# Reading the interface between a minibinder and Natterin-3

The target is Natterin-3 from Elateriformia, possibly a single domain of the protein. The site poses a problem of mixed chemistry: its strands and loops set aromatic rings and glycines among acidic and basic side chains. A binder has to cover that surface while accommodating the polar groups it buries.

Target sequence: MFPDDLIWENWNSDESLEVPPNAVCGGIDADRSRIYIGRVFHENHLLPAKIIPKKKNAFVAYGGQEHKKSSAQILIENDQNRFEWIEKQGPSIPPNAVKGGTTELGEPLYIGRVWFKGSKTIGKIHPSHGCLYIAFDGLEYGFKKYEIFVRKE

Starting binder, 69 residues: VDELYKKFLEPFEYVPPIEEKIYEELWKNRDNLTKKVLKKIAKKLGLKDKEYRQMVKTGAKRVKKFLAQ

Backbone model:
């Protein structure tokens, strides 16, 4: 069992395009913008988010839609070798998966990513739904095959 | 059987079972997706979760947009 010592800092799109030092990058958008791991409250859920500073927004998937957010929390890690992405196809969640949020009713949400339409993009893994959801171009999309963000042993 | 419905679903990568049921009901009622009908769909499928009720609304917009093209 890993200690939960994650560091989340506030991020706001009104500030400079710079992210905090040691912000965790988890993807790249089609225009080569870096995508950072974040989280934000939406409809009483704490949702894993993709933060794209060059687009001045964080994005979350909820209820079939993409939702733009001007503020979020961004994941910080001084030793990023503590994390890795692994391929996942089944419904089970590895015990070392990084918790990125929680539903209104308390179900943990995890951090995933997938290649979609020229972007390696970050989304929310919803265990009881059996899939990764991403926000993309106004809509929510589900995937059964994706990478999951985990702590190394 | 329903080739137009298959084309509507084509852009989706994966649709979880409960969401599939939502789209089936929306498609069945595609000629009359009023607020009252959407509430009946949500009740029929026992959708208590706010997120799923929002998916009924979002799905209706997707169906309407598809049929208008």
């Amino acid at each position: 069992m890993f200690p939960d010592d994650l560091i989340w800092e506030n991020w706001n799109s009104d500030e400079s395009l710079e992210v905090p030092p040691n912000a965790v990058c988890g993807g790249i958008d089609a225009d080569r913008s870096r995508i950072y791991i974040g989280r934000v409250f939406h409809e009483n859920h704490l949702l894993p988010a993709k933060i794209i500073p060059k687009k001045k927004n964080a994005f979350v998937a909820y209820g079939g839609q993409e939702h733009k957010k001007s503020s979020a929390q961004i994941l910080i890690e001084n030793d990023q070798n503590r994390f890795e992405w692994i391929e996942k196809q089944g419904p089970s969640i590895p015990p070392n998966a990084v918790k990125g949020g929680t539903t209104e009713l308390g179900e943990p949400l995890y951090i995933g990513r997938v290649w979609f339409k020229g972007s390696k993009t970050i989304g929310k893994i919803h265990p009881s739904h059996g899939c990764l959801y991403i926000a993309f171009d106004g809509l929510e999309y589900g995937f059964k095959k994706y990478e999951i963000f985990v702590r190394k042993e | 059987v329903d080739e137009l419905y298959k084309k509507f679903l084509e852009p989706f990568e994966y649709v979880p079972p409960i969401e599939e049921k939502i789209y089936e009901e929306l498609w069945k009622n595609r000629d009359n997706l009023t607020k009252k009908v959407l509430k009946k769909i949500a009740k029929k499928l026992g959708l208590k979760d706010k997120e799923y009720r929002q998916m009924v609304k979002t799905g209706a917009k997707r169906v309407k947009k598809f049929l208008a093209q």

All structures and binding effects here come from computation rather than measurement. Each step makes one or more changes to the baseline, the best binder so far.

## 1. E51D

Quick check on E51D: predicted gain, loss, or wash?

Result: A large loss, so the baseline stands. In the binder's fourth helix, D51 keeps the salt bridge to target K124 and the hydrogen bond to the target's G63 backbone. It gives up packing against G63 and a backbone hydrogen bond to target Y62. Shorter reach may matter in this setting, though these differences hardly explain so large a drop.

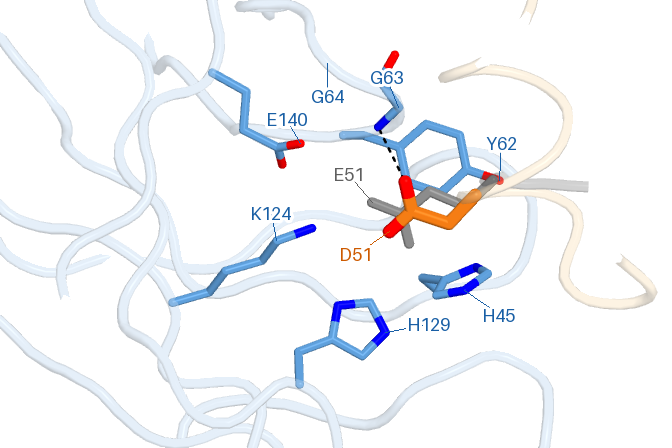
Binder E51D near target Y62, G63, K124 and E140, with the old side chain gray, the new one orange and target residues blue. The close-ups each come from a single predicted structure, whose polar contacts are dashed; the text goes by what most predictions agree on, which may be fewer bonds.

## 2. Y14A

Is Y14A predicted to impair binding?

Result: Yes, severely, and it is dropped. Binder Y14, in a loop, rests against target C131, F143 and K144 and shares a backbone hydrogen bond with target G142. With alanine, the complex cannot be modelled reliably. The ring probably helps anchor the loop.

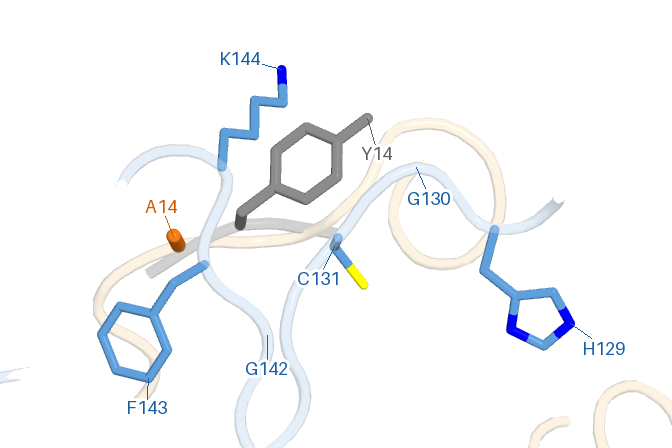
Binder Y14A near target C131, G142, F143 and K144.

## 3. Q54E

What does Q54E do to predicted affinity?

Result: Nothing meaningful, so Q54 stays. Both side chains lie against target G63 from the fourth helix. They are nearly the same shape, and the added charge finds no partner.

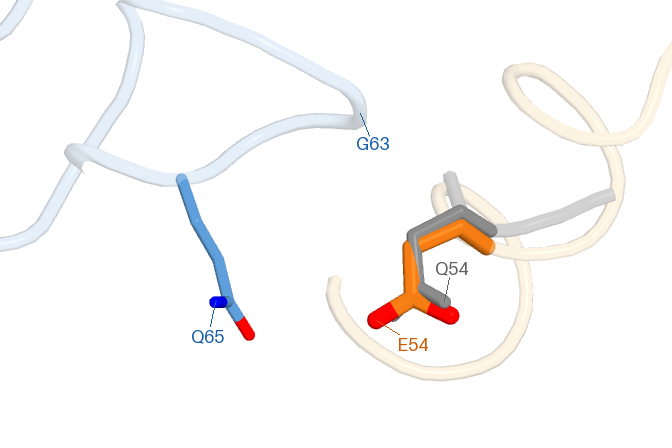
Binder Q54E near target G63 and Q65.

## 4. Y52E

Can you tell whether Y52E improves predicted affinity?

Result: Yes, it improves, and this becomes the baseline. From the fourth helix, glutamate touches and hydrogen-bonds to target H129, as tyrosine does. Elsewhere, binder P16 settles against target C131 and Y133, and binder I18 against H129. Binder E19 loses its hydrogen bond to Y133, and binder K50 its salt bridge to target E104. Removing the bulky ring may let neighboring parts of the binder sit closer.

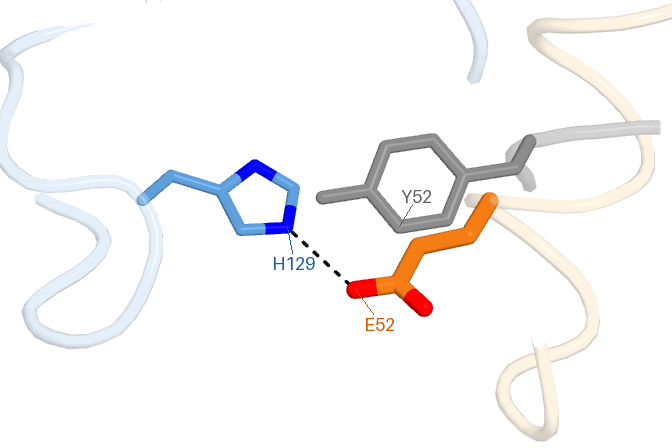
Binder Y52E beside target H129.

## 5. E51D with E52 in place

Quick check on E51D in this baseline: predicted gain, loss, or wash?

Result: A wash, so E51 stays. Aspartate again keeps the salt bridge to target K124 but stops packing against target G63, while binder Y14 loses its contact with target C131 and its backbone bond to target G142. The contrast with step 1 suggests that the cost of a change depends on its neighbors.

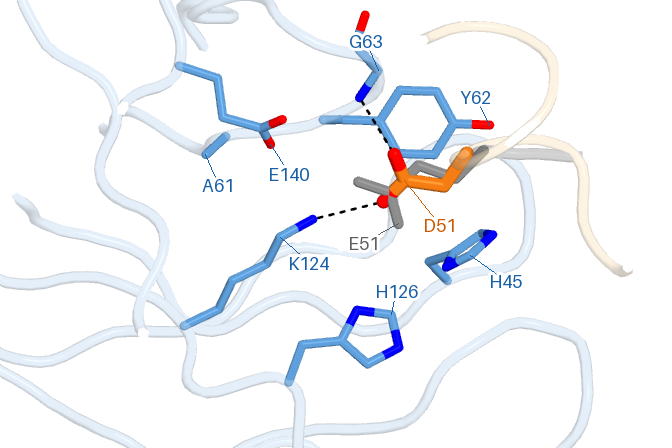
Binder E51D near target Y62, G63, K124 and E140.

## 6. Y14Q

Is Y14Q predicted to impair binding?

Result: Yes, severely, and Y14 stays. Glutamine touches target F143 and hydrogen-bonds to the target's K144 backbone, but loses the ring's packing against C131, G142 and K144 and the backbone bond to G142. Binder E13 also leaves F143. A flexible amide seems a poor substitute for a broad, flat surface.

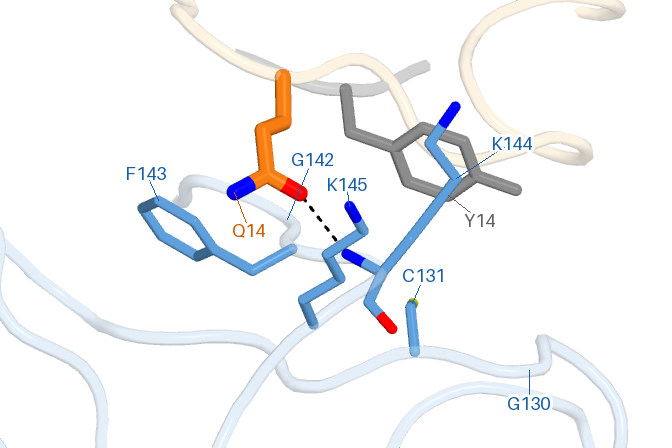
Binder Y14Q near target C131, G142, F143 and K144.

## 7. E51W

What does E51W do to predicted affinity?

Result: It lowers it sharply, leaving the baseline unchanged. No trustworthy bound structure emerges. Tryptophan cannot replace the salt bridge to target K124, and its bulk may be hard to fit beside target Y62 and G63.

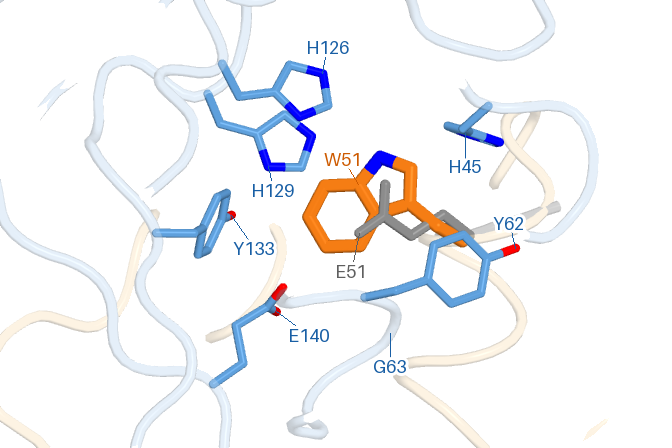
Binder E51W near target Y62, G63, H129 and E140.

## 8. K50S

Would you expect K50S to improve predicted affinity?

Result: Yes, it improves, and S50 joins the baseline. This fourth-helix position gives up a salt bridge to target E43 but keeps its backbone hydrogen bond to target E104, and serine adds hydrogen bonds to target Y62 and E104. A compact polar group may fit better than a long lysine, even beside acidic residues.

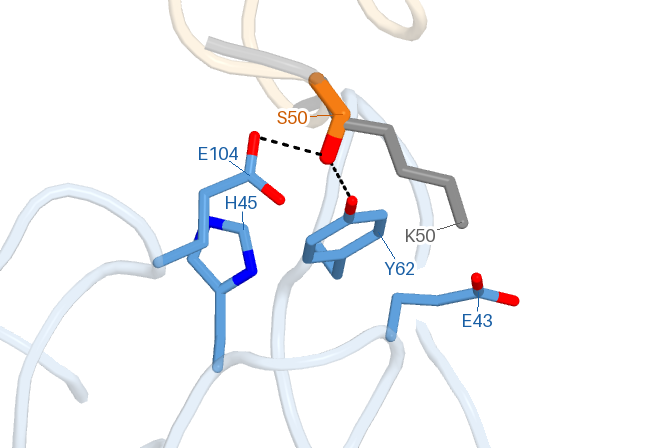
Binder K50S near target E43, H45, Y62 and E104.

## 9. Y14T

Quick check on Y14T: predicted gain, loss, or wash?

Result: A loss, so it is discarded. Threonine hydrogen-bonds to the target's G142 backbone but abandons the packing across target C131, G142, F143 and K144. Binder E13 trades its contact with F143 for a salt bridge to target K117. These polar gains apparently cannot pay for the missing ring.

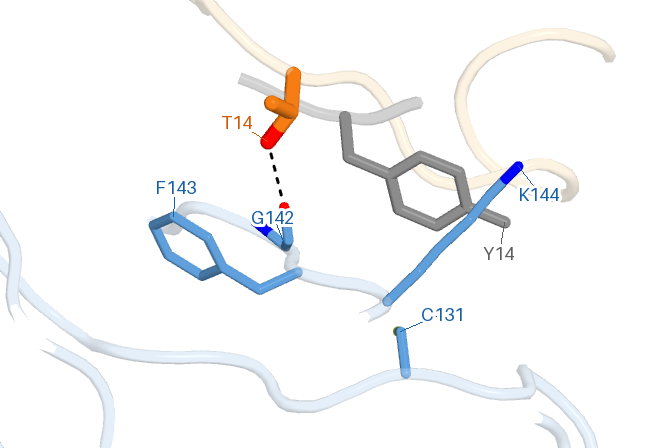
Binder Y14T near target C131, G142, F143 and K144.

## 10. P16S/G46K/E51D

Is P16S/G46K/E51D predicted to impair binding?

Result: No, it improves binding, and all three changes enter the baseline. In the binder's loop, P16 lies against target C131 and Y133, whereas S16 hydrogen-bonds to Y133 and touches target H129. Loop position 46 has no lasting contact with the target before or after.

D51 keeps the salt bridge to target K124 while losing its G63 packing and its backbone bond to Y62. Binder S50 picks up a backbone bond to Y62 and a hydrogen bond to target H45, and binder E19 now rests against Y133. The new hydrogen bonds may help, but no single change can be credited.

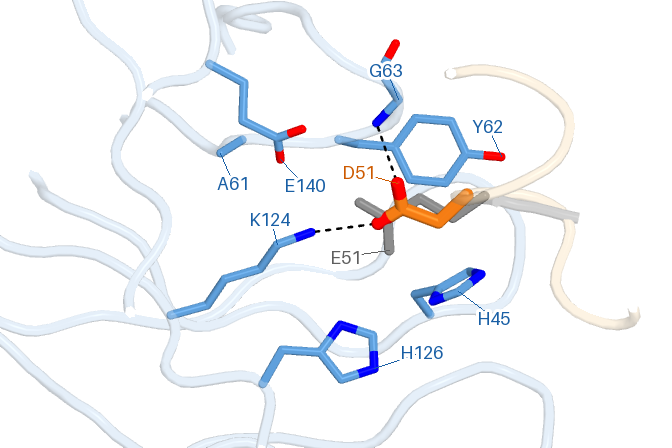
Binder E51D, one of this step's changes, near target H45, Y62, G63 and K124.

## 11. S50D/M55L/R62N

What does S50D/M55L/R62N do to predicted affinity?

Result: It lowers it sharply, and none is kept. All three lie in the fourth helix. D50 brings negative charge near target E43 and loses serine's bond to target H45, among others. L55 keeps contact with target G63 but loses methionine's reach to target H129 and Y133. N62 only grazes target L139, against which arginine rests. Repulsion and lost packing could both contribute.

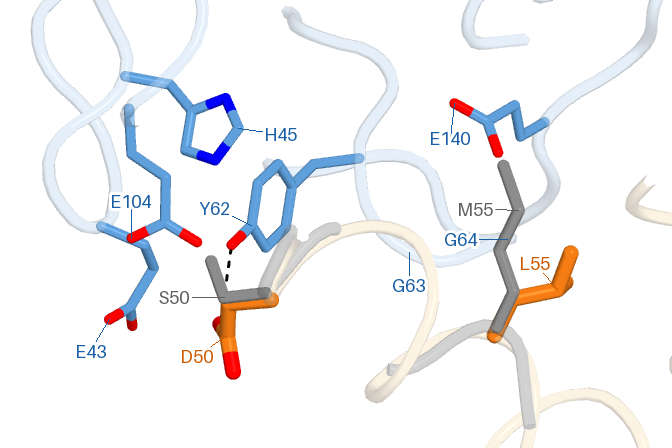
Binder S50D and M55L near target E43, H45, Y62, G63 and E104.

## 12. Y14F/K48S/D51S

Can you tell whether Y14F/K48S/D51S improves predicted affinity?

Result: No, affinity drops, and the baseline stands. F14 preserves tyrosine's contacts, and loop position 48 remains on the fringe of target E104 and L105. S51 still touches target Y62 but loses the K124 salt bridge and the hydrogen bond to the G63 backbone. That makes D51S the likeliest cause, though it is not isolated.

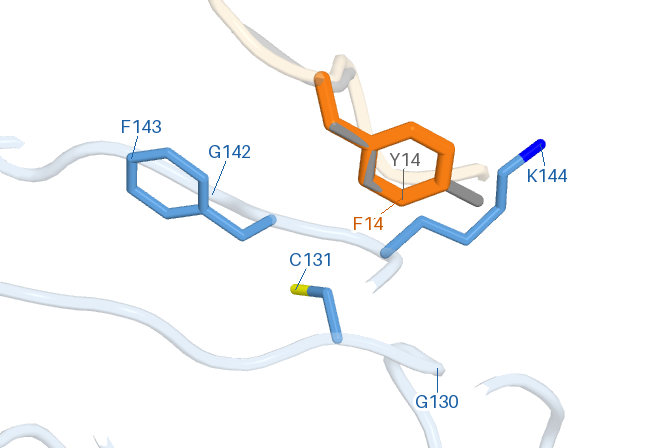
Binder Y14F, one of this step's changes, near target C131, G142, F143 and K144.

## 13. Y14L

Quick check on Y14L: predicted gain, loss, or wash?

Result: A loss, so Y14 remains. Leucine holds none of the ring's contacts, and binder E13 comes away from target F116 and F143. New contacts from binder V15 and D49 do not make up the difference. Hydrophobicity alone seems insufficient without the ring's shape.

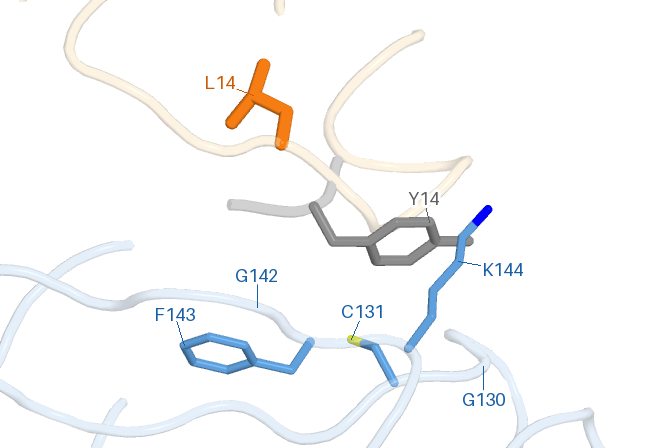
Binder Y14L near target C131, G142, F143 and K144.

## 14. Y14L/K48Y/E52Y

Is Y14L/K48Y/E52Y predicted to impair binding?

Result: Yes, severely, and the set is discarded. L14 again disengages, and Y48 only brushes target E104 and L105. Y52 keeps the hydrogen bond to target H129 and extends its packing to target H126 and Y133, but binder S50 loses its backbone bond to target Y62. The drop exceeds that of Y14L alone, which fits step 4's preference for glutamate, although K48Y may contribute.

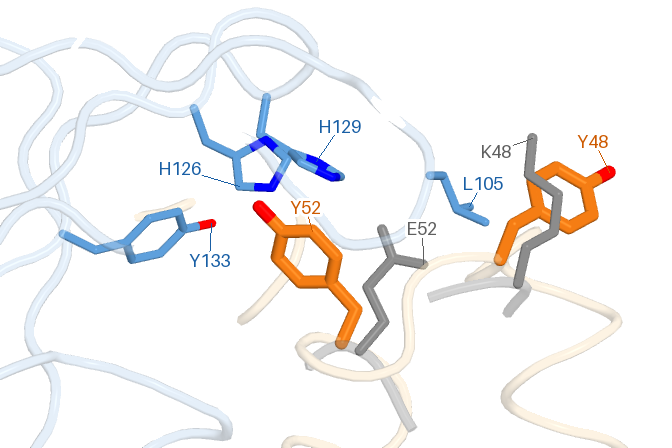
Binder E52Y and K48Y near target L105, H126, H129 and Y133.

## 15. E13G/I18L/S50G

What does E13G/I18L/S50G do to predicted affinity?

Result: It lowers it sharply, so the baseline holds. G13 loses the loop's contact with target F116 and F143. L18, in the second helix, touches target H129 just as isoleucine does. G50 retains only the backbone bond to target E104, losing the bonds to target H45 and Y62. Either glycine could be costly, since each removes contacts and adds flexibility.

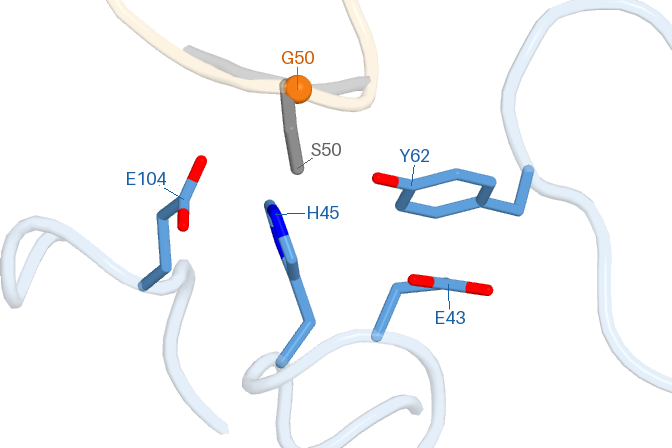
Binder S50G, one of this step's changes, near target E43, H45, Y62 and E104.

## 16. D51H

Would you expect D51H to improve predicted affinity?

Result: No, affinity drops, and D51 stays. Histidine keeps the contact with target Y62 and the hydrogen bond to the target's G63 backbone, but the K124 salt bridge disappears. Binder S16 also leaves target H129. Pairing with the lysine seems worth more than escaping the like charge of nearby target E140.

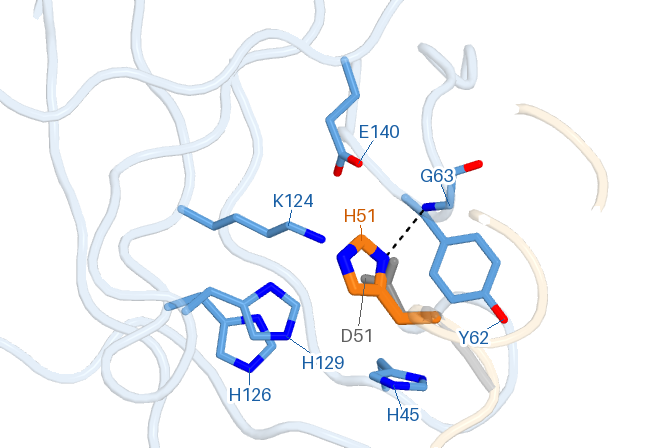
Binder D51H near target Y62, G63, K124 and E140.

## 17. L4Q/D51Y/E52N

Quick check on L4Q/D51Y/E52N: predicted gain, loss, or wash?

Result: A large loss, and nothing is carried forward. Position 4, in the first helix, has no persistent target contact either way. Y51 spreads across target H45, Y62, G63, K124, H126 and H129 and hydrogen-bonds to K124 and E140, but forms no salt bridge. N52 keeps the hydrogen bond to H129 without the packing. The blame cannot be assigned, but broader contact evidently does not guarantee a better prediction.

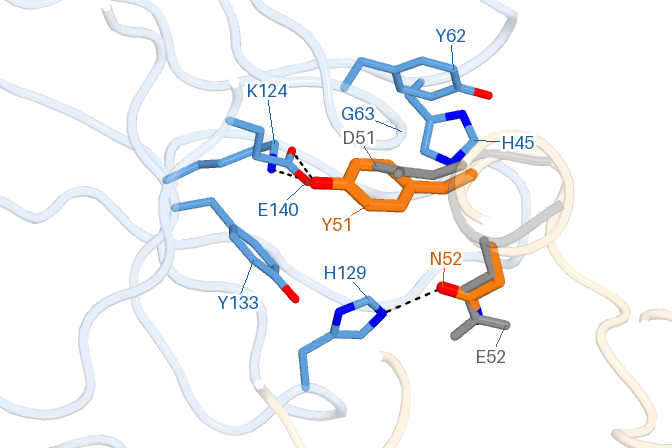
Binder D51Y and E52N near target H45, Y62, K124, H129 and E140.

## 18. S50N

Is S50N predicted to impair binding?

Result: No, binding is left about intact, and the baseline keeps S50. Asparagine retains a hydrogen bond to target Y62 and the backbone bond to target E104, but loses serine's other bonds, including that to H45. New contacts may compensate: binder D49 meets target E104 and L105, and binder D51 gains a backbone bond to Y62.

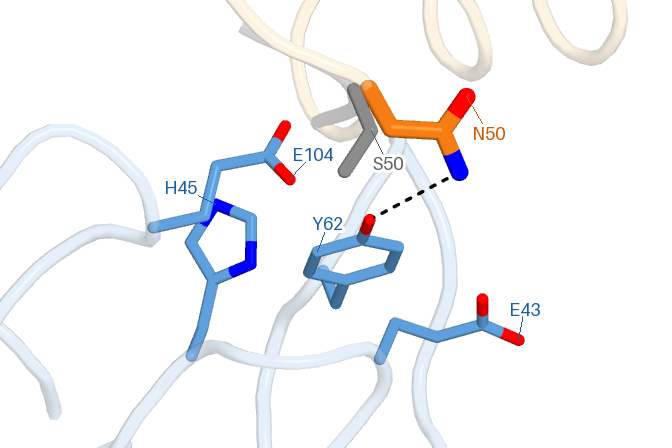
Binder S50N near target E43, H45, Y62 and E104.

## What this target wants

The best design comes from step 10. It carries P16S/G46K/K50S/E51D/Y52E and is predicted to bind far better than the start, with a confidently modelled interface.

Final binder: VDELYKKFLEPFEYVSPIEEKIYEELWKNRDNLTKKVLKKIAKKLKLKDSDERQMVKTGAKRVKKFLAQ

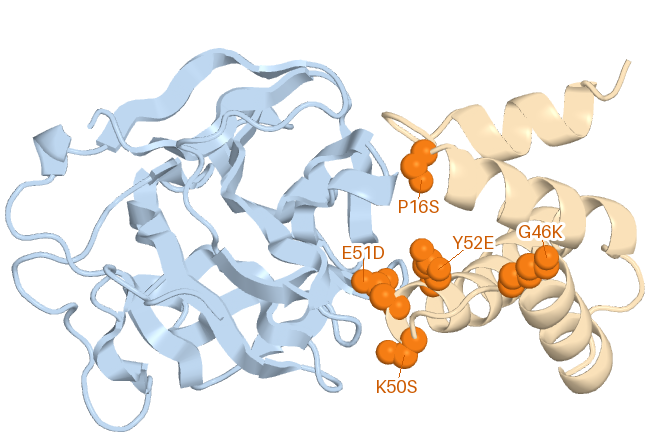
The whole final complex, with the target pale blue, the binder pale orange and side chains that differ from the start shown as orange spheres.

In the binder's loop, the predictions favor an aromatic ring at position 14, lying across target C131, G142, F143 and K144. Tyrosine is best supported, while phenylalanine keeps the contacts but is never tested alone. Nearby, binder E13 covers target F116 and F143, and binder S16 and I18 meet target H129.

In the fourth helix, they favor a small, neutral polar residue at 50, serine or asparagine, to hydrogen-bond with target Y62 and E104. Position 51 calls for an acid paired with target K124, with the suitable length depending on its neighbors. At 52, glutamate is preferred to tyrosine beside target H129. Binder M55 and R62 extend the packing, though their individual value is untested.

The predictions argue against non-aromatic residues at 14 and against giving up the acid at 51, even for a ring that touches more of the target. On weaker evidence from combined changes, they also discourage glycine at 13 or 50 and a negative charge at 50, next to target E43.